# Nanobody design against an acyl-CoA thioesterase

The target is an acyl-CoA thioesterase from Sphingomonadales.

Target sequence: MTPFERKITATQDDIDELGHVNNAVWVRWIQDMATAHWTAVADPDHVDAYVWVVTRHEIDYLRAVLPGETVTGHTWVGEAPKGARFDRHVEFVGEDGKPRVRAKTTWAIIDKASGRPIRVPPDVAAPFLK

Starting nanobody, numbered sequentially along the chain: EVKLVESGGGLVQPGGSLRLSCAASGFTFSLYLMGWYRQTPGKQRDLVADISTGGTPAYGDSVKGRFTISRDNTKNTVYLQMNSLKPEDTAVYYCAADYTDYYIESYWGQGTQVTVSS

Predicted structure:
Amino acid sequence: MTPFERKITATQDDIDELGHVNNAVWVRWIQDMATAHWTAVADPDHVDAYVWVVTRHEIDYLRAVLPGETVTGHTWVGEAPKGARFDRHVEFVGEDGKPRVRAKTTWAIIDKASGRPIRVPPDVAAPFLK
Amino acid sequence: EVKLVESGGGLVQPGGSLRLSCAASGFTFSLYLMGWYRQTPGKQRDLVADISTGGTPAYGDSVKGRFTISRDNTKNTVYLQMNSLKPEDTAVYYCAADYTDYYIESYWGQGTQVTVSS
Repeated sequence: MTPFERKITATQDDIDELGHVNNAVWVRWIQDMATAHWTAVADPDHVDAYVWVVTRHEIDYLRAVLPGETVTGHTWVGEAPKGARFDRHVEFVGEDGKPRVRAKTTWAIIDKASGRPIRVPPDVAAPFLK
Repeated sequence: EVKLVESGGGLVQPGGSLRLSCAASGFTFSLYLMGWYRQTPGKQRDLVADISTGGTPAYGDSVKGRFTISRDNTKNTVYLQMNSLKPEDTAVYYCAADYTDYYIESYWGQGTQVTVSS
């Protein structure tokens, strides 16, 4: 399965006082990867029915990114859901092919109608497992 | 109620340009990731471009360098400038609005047709 990709070029507004992309900006970019993948792939009825909430980020900051650098973000789901939870991987690589940031994010599915976590429906998960 | 209304689609020759607009209402526009996706019959939607709440653009591989996304938070509008259009850019283009801070909640419009043909 080919991972979902986005190319992002860092701007000055992304940069902290240390001269590289701010750690909090990386959290936004990680969440944006998951969001764009969901929006691209999910059945419209599922988008209408469900909300995903972050419960945990595990982030490795491997190499700094400077203003004007372009990274390619890759995201995929490696394992089946566990109850309401679905783990997602995100990796950002530089133009040199070397990793910049690597993350695993745990998402929990909420049924909009009930407002409660539910077991991830198999038909919701299926497009992301292949 | 969230509304996203796309405009600016149409028929254009290869090498031509179009500018798409998406007018948004029913949510605090500046807090949403705004994006353009495209779809051909029988296929998934492909990410064309999106632009973060902080203004950082991101692009799909096939359009980077040819398309430019921008947003005007005072007009609640996101734009897609499409240059150097190719027949493979023919698709329905959808505007999407995604709340993505801490949790994901997503909306999209009904789409606008772009056709690139001789």

The structures and binding outcomes here are all predictions, with no measurements behind them.

1. The binder bearing L33F/D98H is predicted to far outperform the starting design. In CDR1, Leu33 rests against the target's helical residues Asp32 and Thr35, and the larger Phe33 reaches Ala36 as well. In CDR3, Asp98 touches target Thr35 and hydrogen-bonds to Thr39, whereas His98 simply lies against Thr39. The pose shifts too: binder Tyr37 trades its packing for a hydrogen bond to the target's Thr39 backbone, binder Gln44 bonds to target Asp43, and binder Leu47 moves from target Phe4 to Ala40. The rings may cover the helix better, though neither edit can be credited alone. Both carry forward.

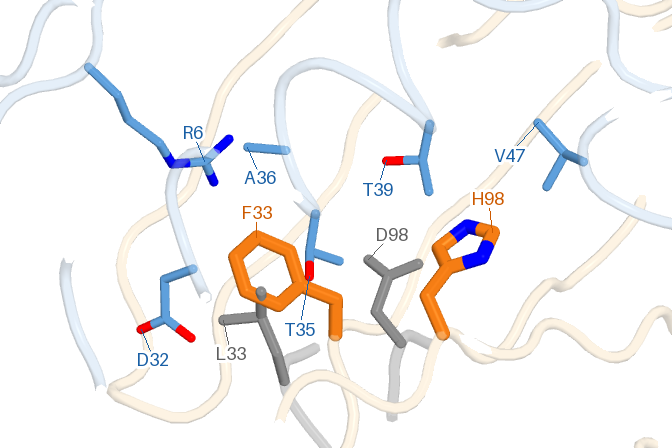
L33F/D98H near target Asp32, Thr35, Ala36 and Thr39, with old side chains in gray, new ones in orange and target residues in blue. Only one of the repeated predictions is pictured each time, with dashes for its possible hydrogen bonds; some don't hold up in repeat predictions, and the text doesn't count them.

2. For D101A/Y103N, the predicted outcome is a large loss of affinity relative to the best design so far. Binder Asp101 makes a backbone hydrogen bond to target Gln31, and binder Tyr103 covers Val51 and Val53 on a target strand. The variant cannot be placed reliably. A small polar asparagine is plausibly a poor partner for those valines, but losing the aspartate may also matter. Neither edit is kept.

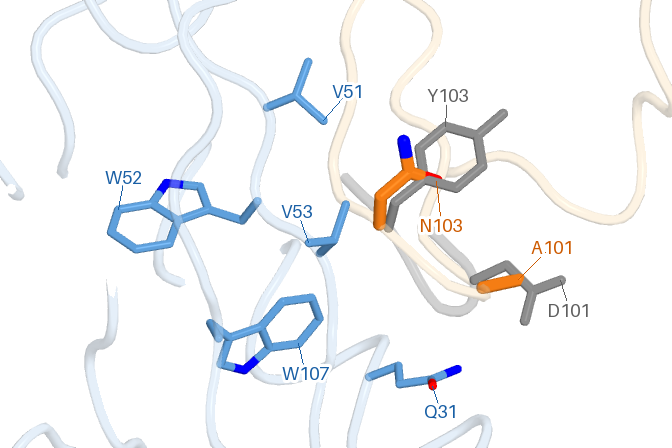
D101A/Y103N beside target Gln31, Val51 and Val53.

3. The computed effect of I104N on binding is strongly detrimental. Binder Ile104 sits among target Ala34, Thr35, Trp52 and Trp107, with its backbone hydrogen-bonded to that of Trp52. This edit alone leaves the binder without a dependable pose, probably because a polar amide is costly to bury in such a hydrophobic spot. Ile104 stays.

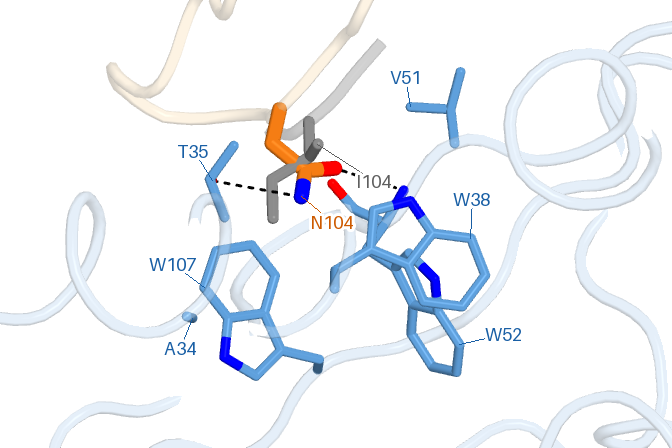
I104N among target Ala34, Thr35, Trp52 and Trp107.

4. Against the target, the T100S form is predicted to perform better than the best design so far. Like the threonine, binder Ser100 hydrogen-bonds to target Asp32 and Thr35 and leans on Thr35, but it adds a backbone hydrogen bond to target Arg28. New bonds also join binder Thr53 to target Asp32, and binder Asp101 to target Gln31. Shedding the methyl while keeping the hydroxyl may let the loop settle more comfortably on the helix. T100S carries forward.

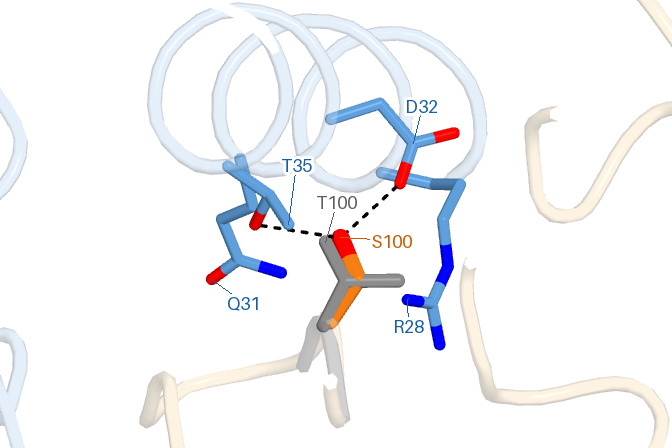
T100S with target Arg28, Gln31, Asp32 and Thr35.

5. Should the binder carry A58E/D101Y, its affinity is expected to fall sharply. Binder Ala58 only grazes target Arg6, while Glu58 lies against it without forming a salt bridge. Binder Tyr101 keeps the backbone bond to target Gln31 but loses the aspartate's other bond to that residue and its salt bridge with target Arg28. The bridge from binder Arg45 to target Asp45 also goes. These polar losses may outweigh the added packing, and both edits are dropped.

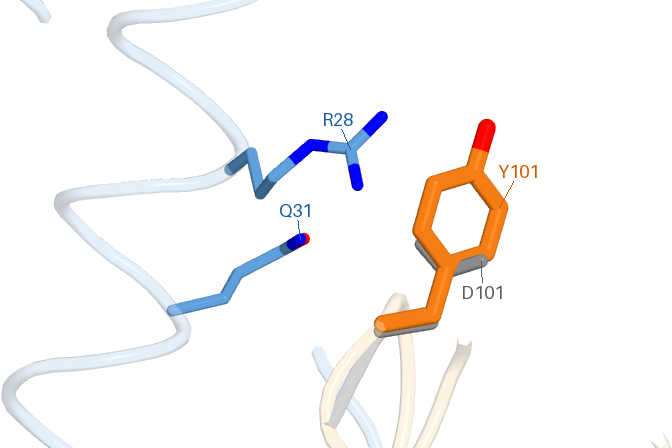
D101Y next to target Arg28 and Gln31.

6. The binder bearing D50E/D101G/E105T is predicted to outperform the best design so far. In CDR2, Asp50 forms a salt bridge with target Arg6, whereas the longer Glu50 hydrogen-bonds to target Thr39. Binder Gly101 gives up the bonds to target Arg28 and Gln31, and just brushes Gln31 and Trp107. Binder Thr105 stays on target Val51 but loses the glutamate's packing and salt bridge with Lys112. In the framework, Tyr37 now meets target Pro44 in place of bonding to Thr39, and Arg45 gains a salt bridge with target Asp48. Binder Leu47 and Thr56 lose their contacts with target Ala40 and Arg6, respectively. With so much given up, the contacts do not readily explain the gain, though glycine may relieve strain in the loop. All three edits carry forward.

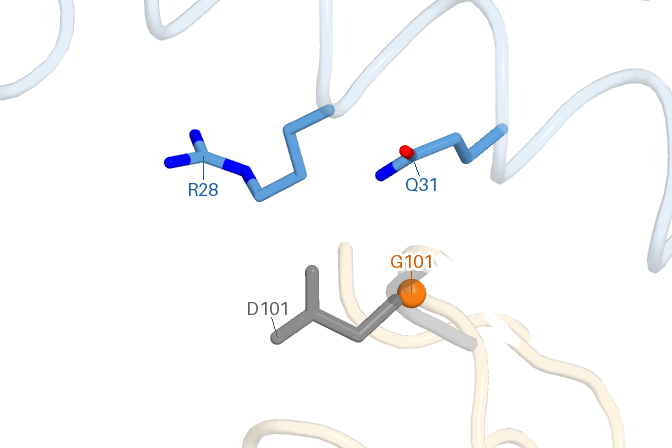
D101G next to target Arg28 and Gln31.

7. For E50Q/Y102I/Y103Q, the prediction is a large loss of affinity. Binder Gln50 retains the hydrogen bond to target Thr39, and binder Ile102 retains the backbone pairing with target Val54. The visible change is at binder position 103, where tyrosine rests on target Val53 and glutamine only skims that area. This again suggests that the strand suits an aromatic partner, although the other edits could contribute. None is kept.

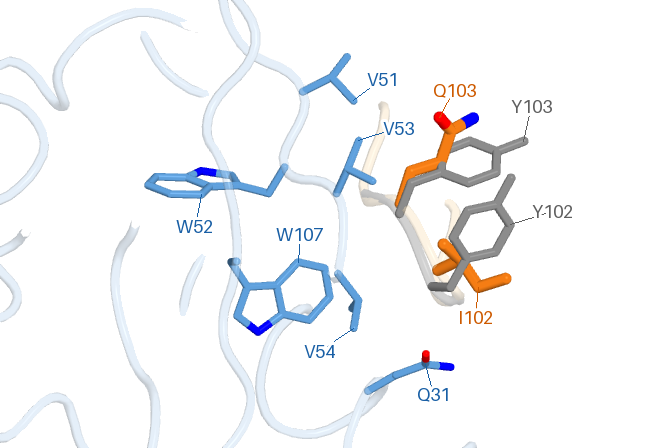
Y102I/Y103Q along target Val51, Trp52, Val53 and Val54.

8. The modelled effect of H98Y/G101Q/S106D on binding is severely detrimental. In the best design so far, His98 lies on target Thr39, Gly101 makes only light contact, and Ser106 has a backbone hydrogen bond to target Lys112. The variant has no trustworthy pose to compare. Every edit adds bulk to CDR3, so crowding is possible, but the cause cannot be assigned. All are discarded.

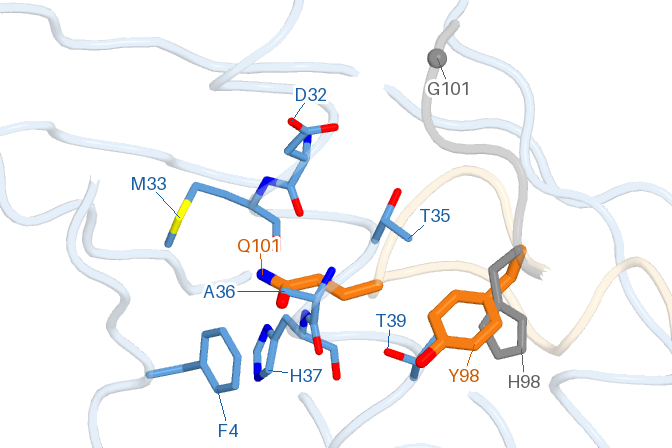
H98Y/G101Q laid onto the earlier design's pose, near target Asp32, Thr35, Ala36 and Thr39.

9. Against the target, the S106T form is predicted to perform far worse than the best design so far. Binder Ser106 bonds to target Lys112 through its backbone, which threonine could in principle also do, yet the binder's placement becomes uncertain. The contacts do not explain this; perhaps a branched side chain distorts the end of CDR3. Ser106 stays.

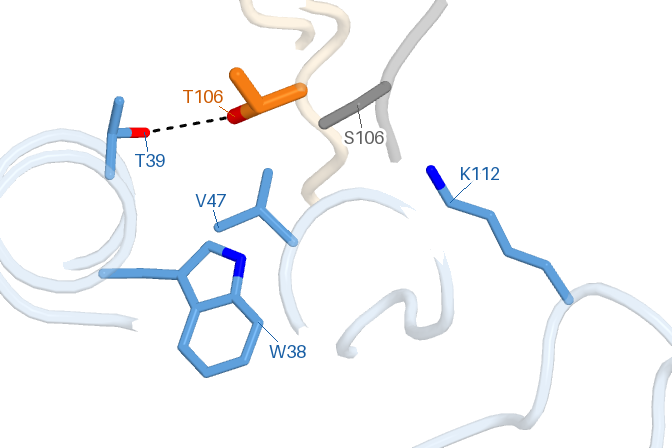
S106T with target Trp38, Thr39, Val47 and Lys112.

10. Should the binder carry G101F, its affinity is expected to drop steeply. Binder Phe101 makes only glancing contact with target Arg28 and Gln31, so the ring buys almost nothing over glycine. Binder Tyr103 gains packing with target Val51, and binder Ile104 with target Trp52, so lost contacts are not the explanation. The loop may need the backbone freedom or small size of Gly101, which is retained.

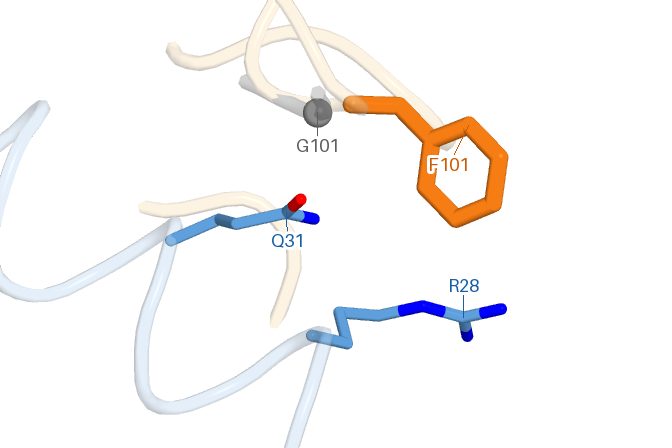
G101F beside target Arg28 and Gln31.

11. The binder bearing F33Y/S100Q/G101S is predicted to fall far short of the best design so far. Binder Phe33 and Ser100 both engage target Asp32 and Thr35, with binder Gly101 close to target Gln31. Enlarging all three leaves no convincing pose. There may be too little room against the helix, though no single edit can be blamed. The set is dropped.

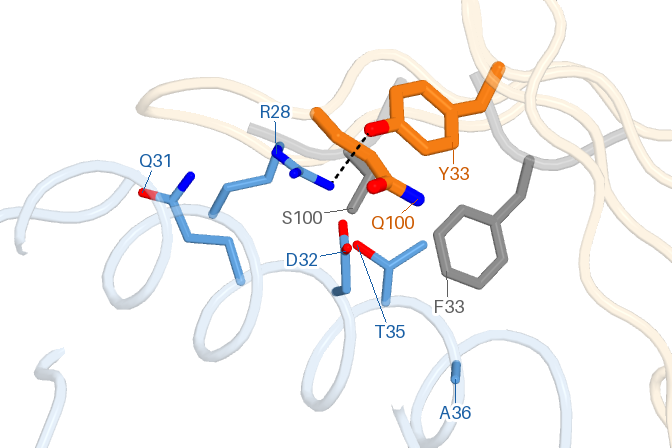
F33Y/S100Q near target Gln31, Asp32, Thr35 and Ala36.

12. For E50K/G101T/I104M, the computed outcome is a large loss of affinity. The edits reverse the charge of the binder residue that bonds to target Thr39, restrict the backbone at binder position 101, and replace the isoleucine lodged against target Ala34, Thr35 and Trp107. Methionine is hydrophobic too, but longer and more flexible. With no reliable pose, any of these changes could be responsible, and none carries forward.

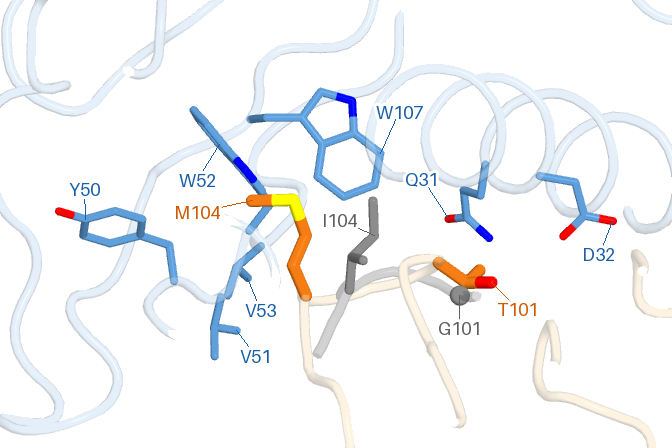
G101T/I104M laid onto the earlier design's pose, with target Gln31, Val51, Trp52 and Trp107.

13. The predicted effect of Y99K/G101A/Y102F on binding is detrimental. The contacts hardly change: binder Lys99 grazes target Thr35 as the tyrosine does, binder Ala101 touches as lightly as glycine, and binder Phe102 keeps the backbone bond to target Val54. Binder Tyr103 even gains contact with target Val51. Nothing here accounts for the decline, although a cost for replacing glycine would fit G101F. These edits are set aside.

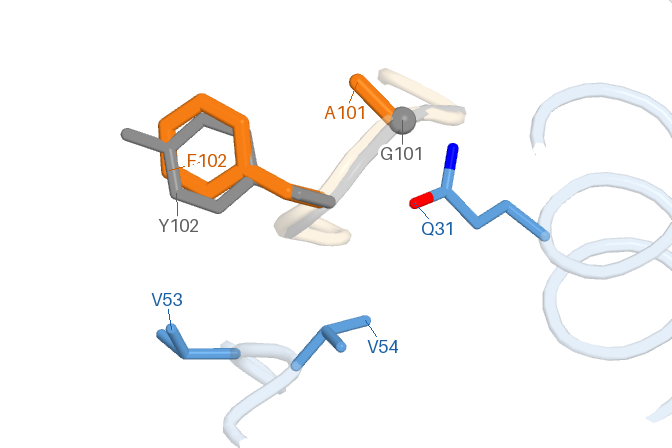
G101A/Y102F with target Gln31, Val53 and Val54.

14. Against the target, the F33A/S100N/I104D form is expected to perform far worse than the best design so far. It removes the binder's ring from target Asp32, Thr35 and Ala36, swaps the serine bonded to that helix for a larger amide, and puts a charge where binder Ile104 meets target Trp107. No secure pose emerges. Given I104N, the aspartate is a likely culprit, though it is not tested alone. All three are rejected.

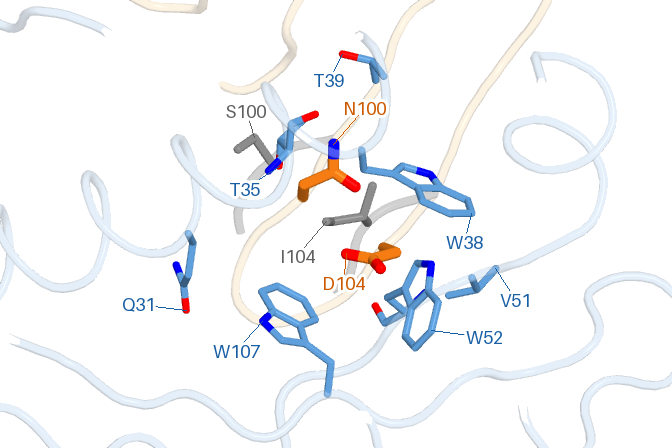
S100N/I104D laid onto the earlier design's pose, near target Gln31, Thr35, Trp52 and Trp107.

15. Should the binder carry Y99R, its affinity is expected to hold roughly steady. Tyrosine and arginine alike make only marginal contact with target Thr35, which probably explains why so different a side chain is tolerated. With no clear gain, the binder keeps Tyr99.

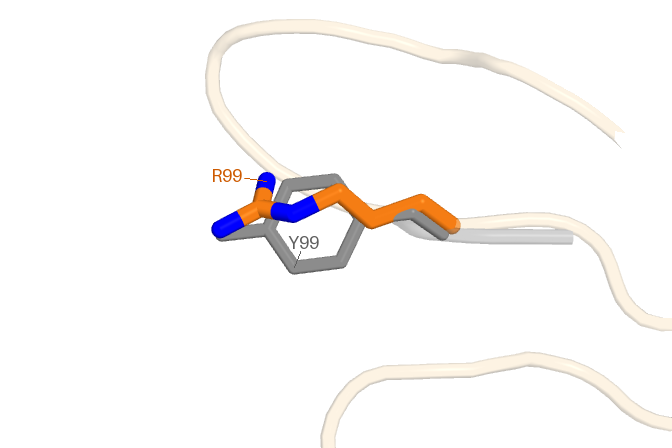
Y99R, with no target residue close enough to be drawn.

The best design overall is design 6, which carries L33F/D50E/D98H/T100S/D101G/E105T. It is predicted to bind far better than the start, and its interface is modelled with confidence.

Final sequence: EVKLVESGGGLVQPGGSLRLSCAASGFTFSLYFMGWYRQTPGKQRDLVAEISTGGTPAYGDSVKGRFTISRDNTKNTVYLQMNSLKPEDTAVYYCAAHYSGYYITSYWGQGTQVTVSS

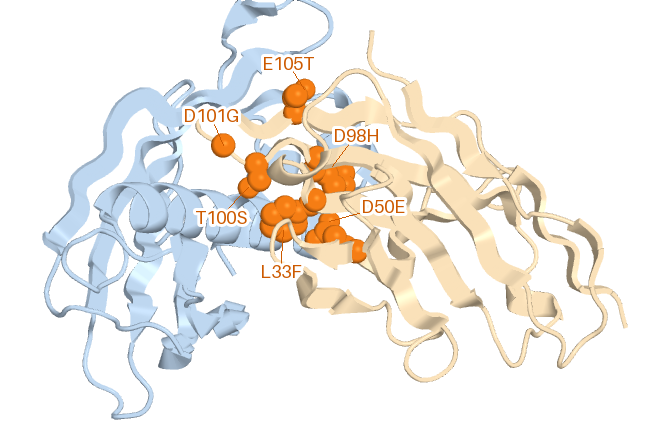
The whole final complex, with the target in pale blue, the binder in pale orange and the side chains that differ from the start as orange spheres.

The predictions favor a binder whose CDR3 pairs with the target's strand while covering the neighboring helix. Binder Tyr102 and Ile104 make the backbone bonds to target Val54 and Trp52. Binder position 104 appears to need a hydrophobic side chain, with isoleucine the best tried. Binder Tyr103 and Thr105 cover target Val53 and Val51, though the case for an aromatic at 103 rests on combined edits.

Against the target's Asp32 to Thr39 helix, the favored binder has rings at Phe33 and His98, a small hydroxyl at Ser100, and hydrogen bonds from Glu50 and Thr53. Among these, only the serine's benefit is isolated. The framework contributes as well, with Tyr37, Arg45 and Trp108 meeting the patch formed by target Pro44, Asp45 and Asp48, where the arginine complements the acidic side chains.

In the binder, the predictions argue against a polar residue at 104, a bulky replacement for Gly101, and even an extra methyl on Ser106, while position 99 accepts either tyrosine or arginine. They do not favor keeping every salt bridge for its own sake: a closely fitting CDR3 appears to matter more.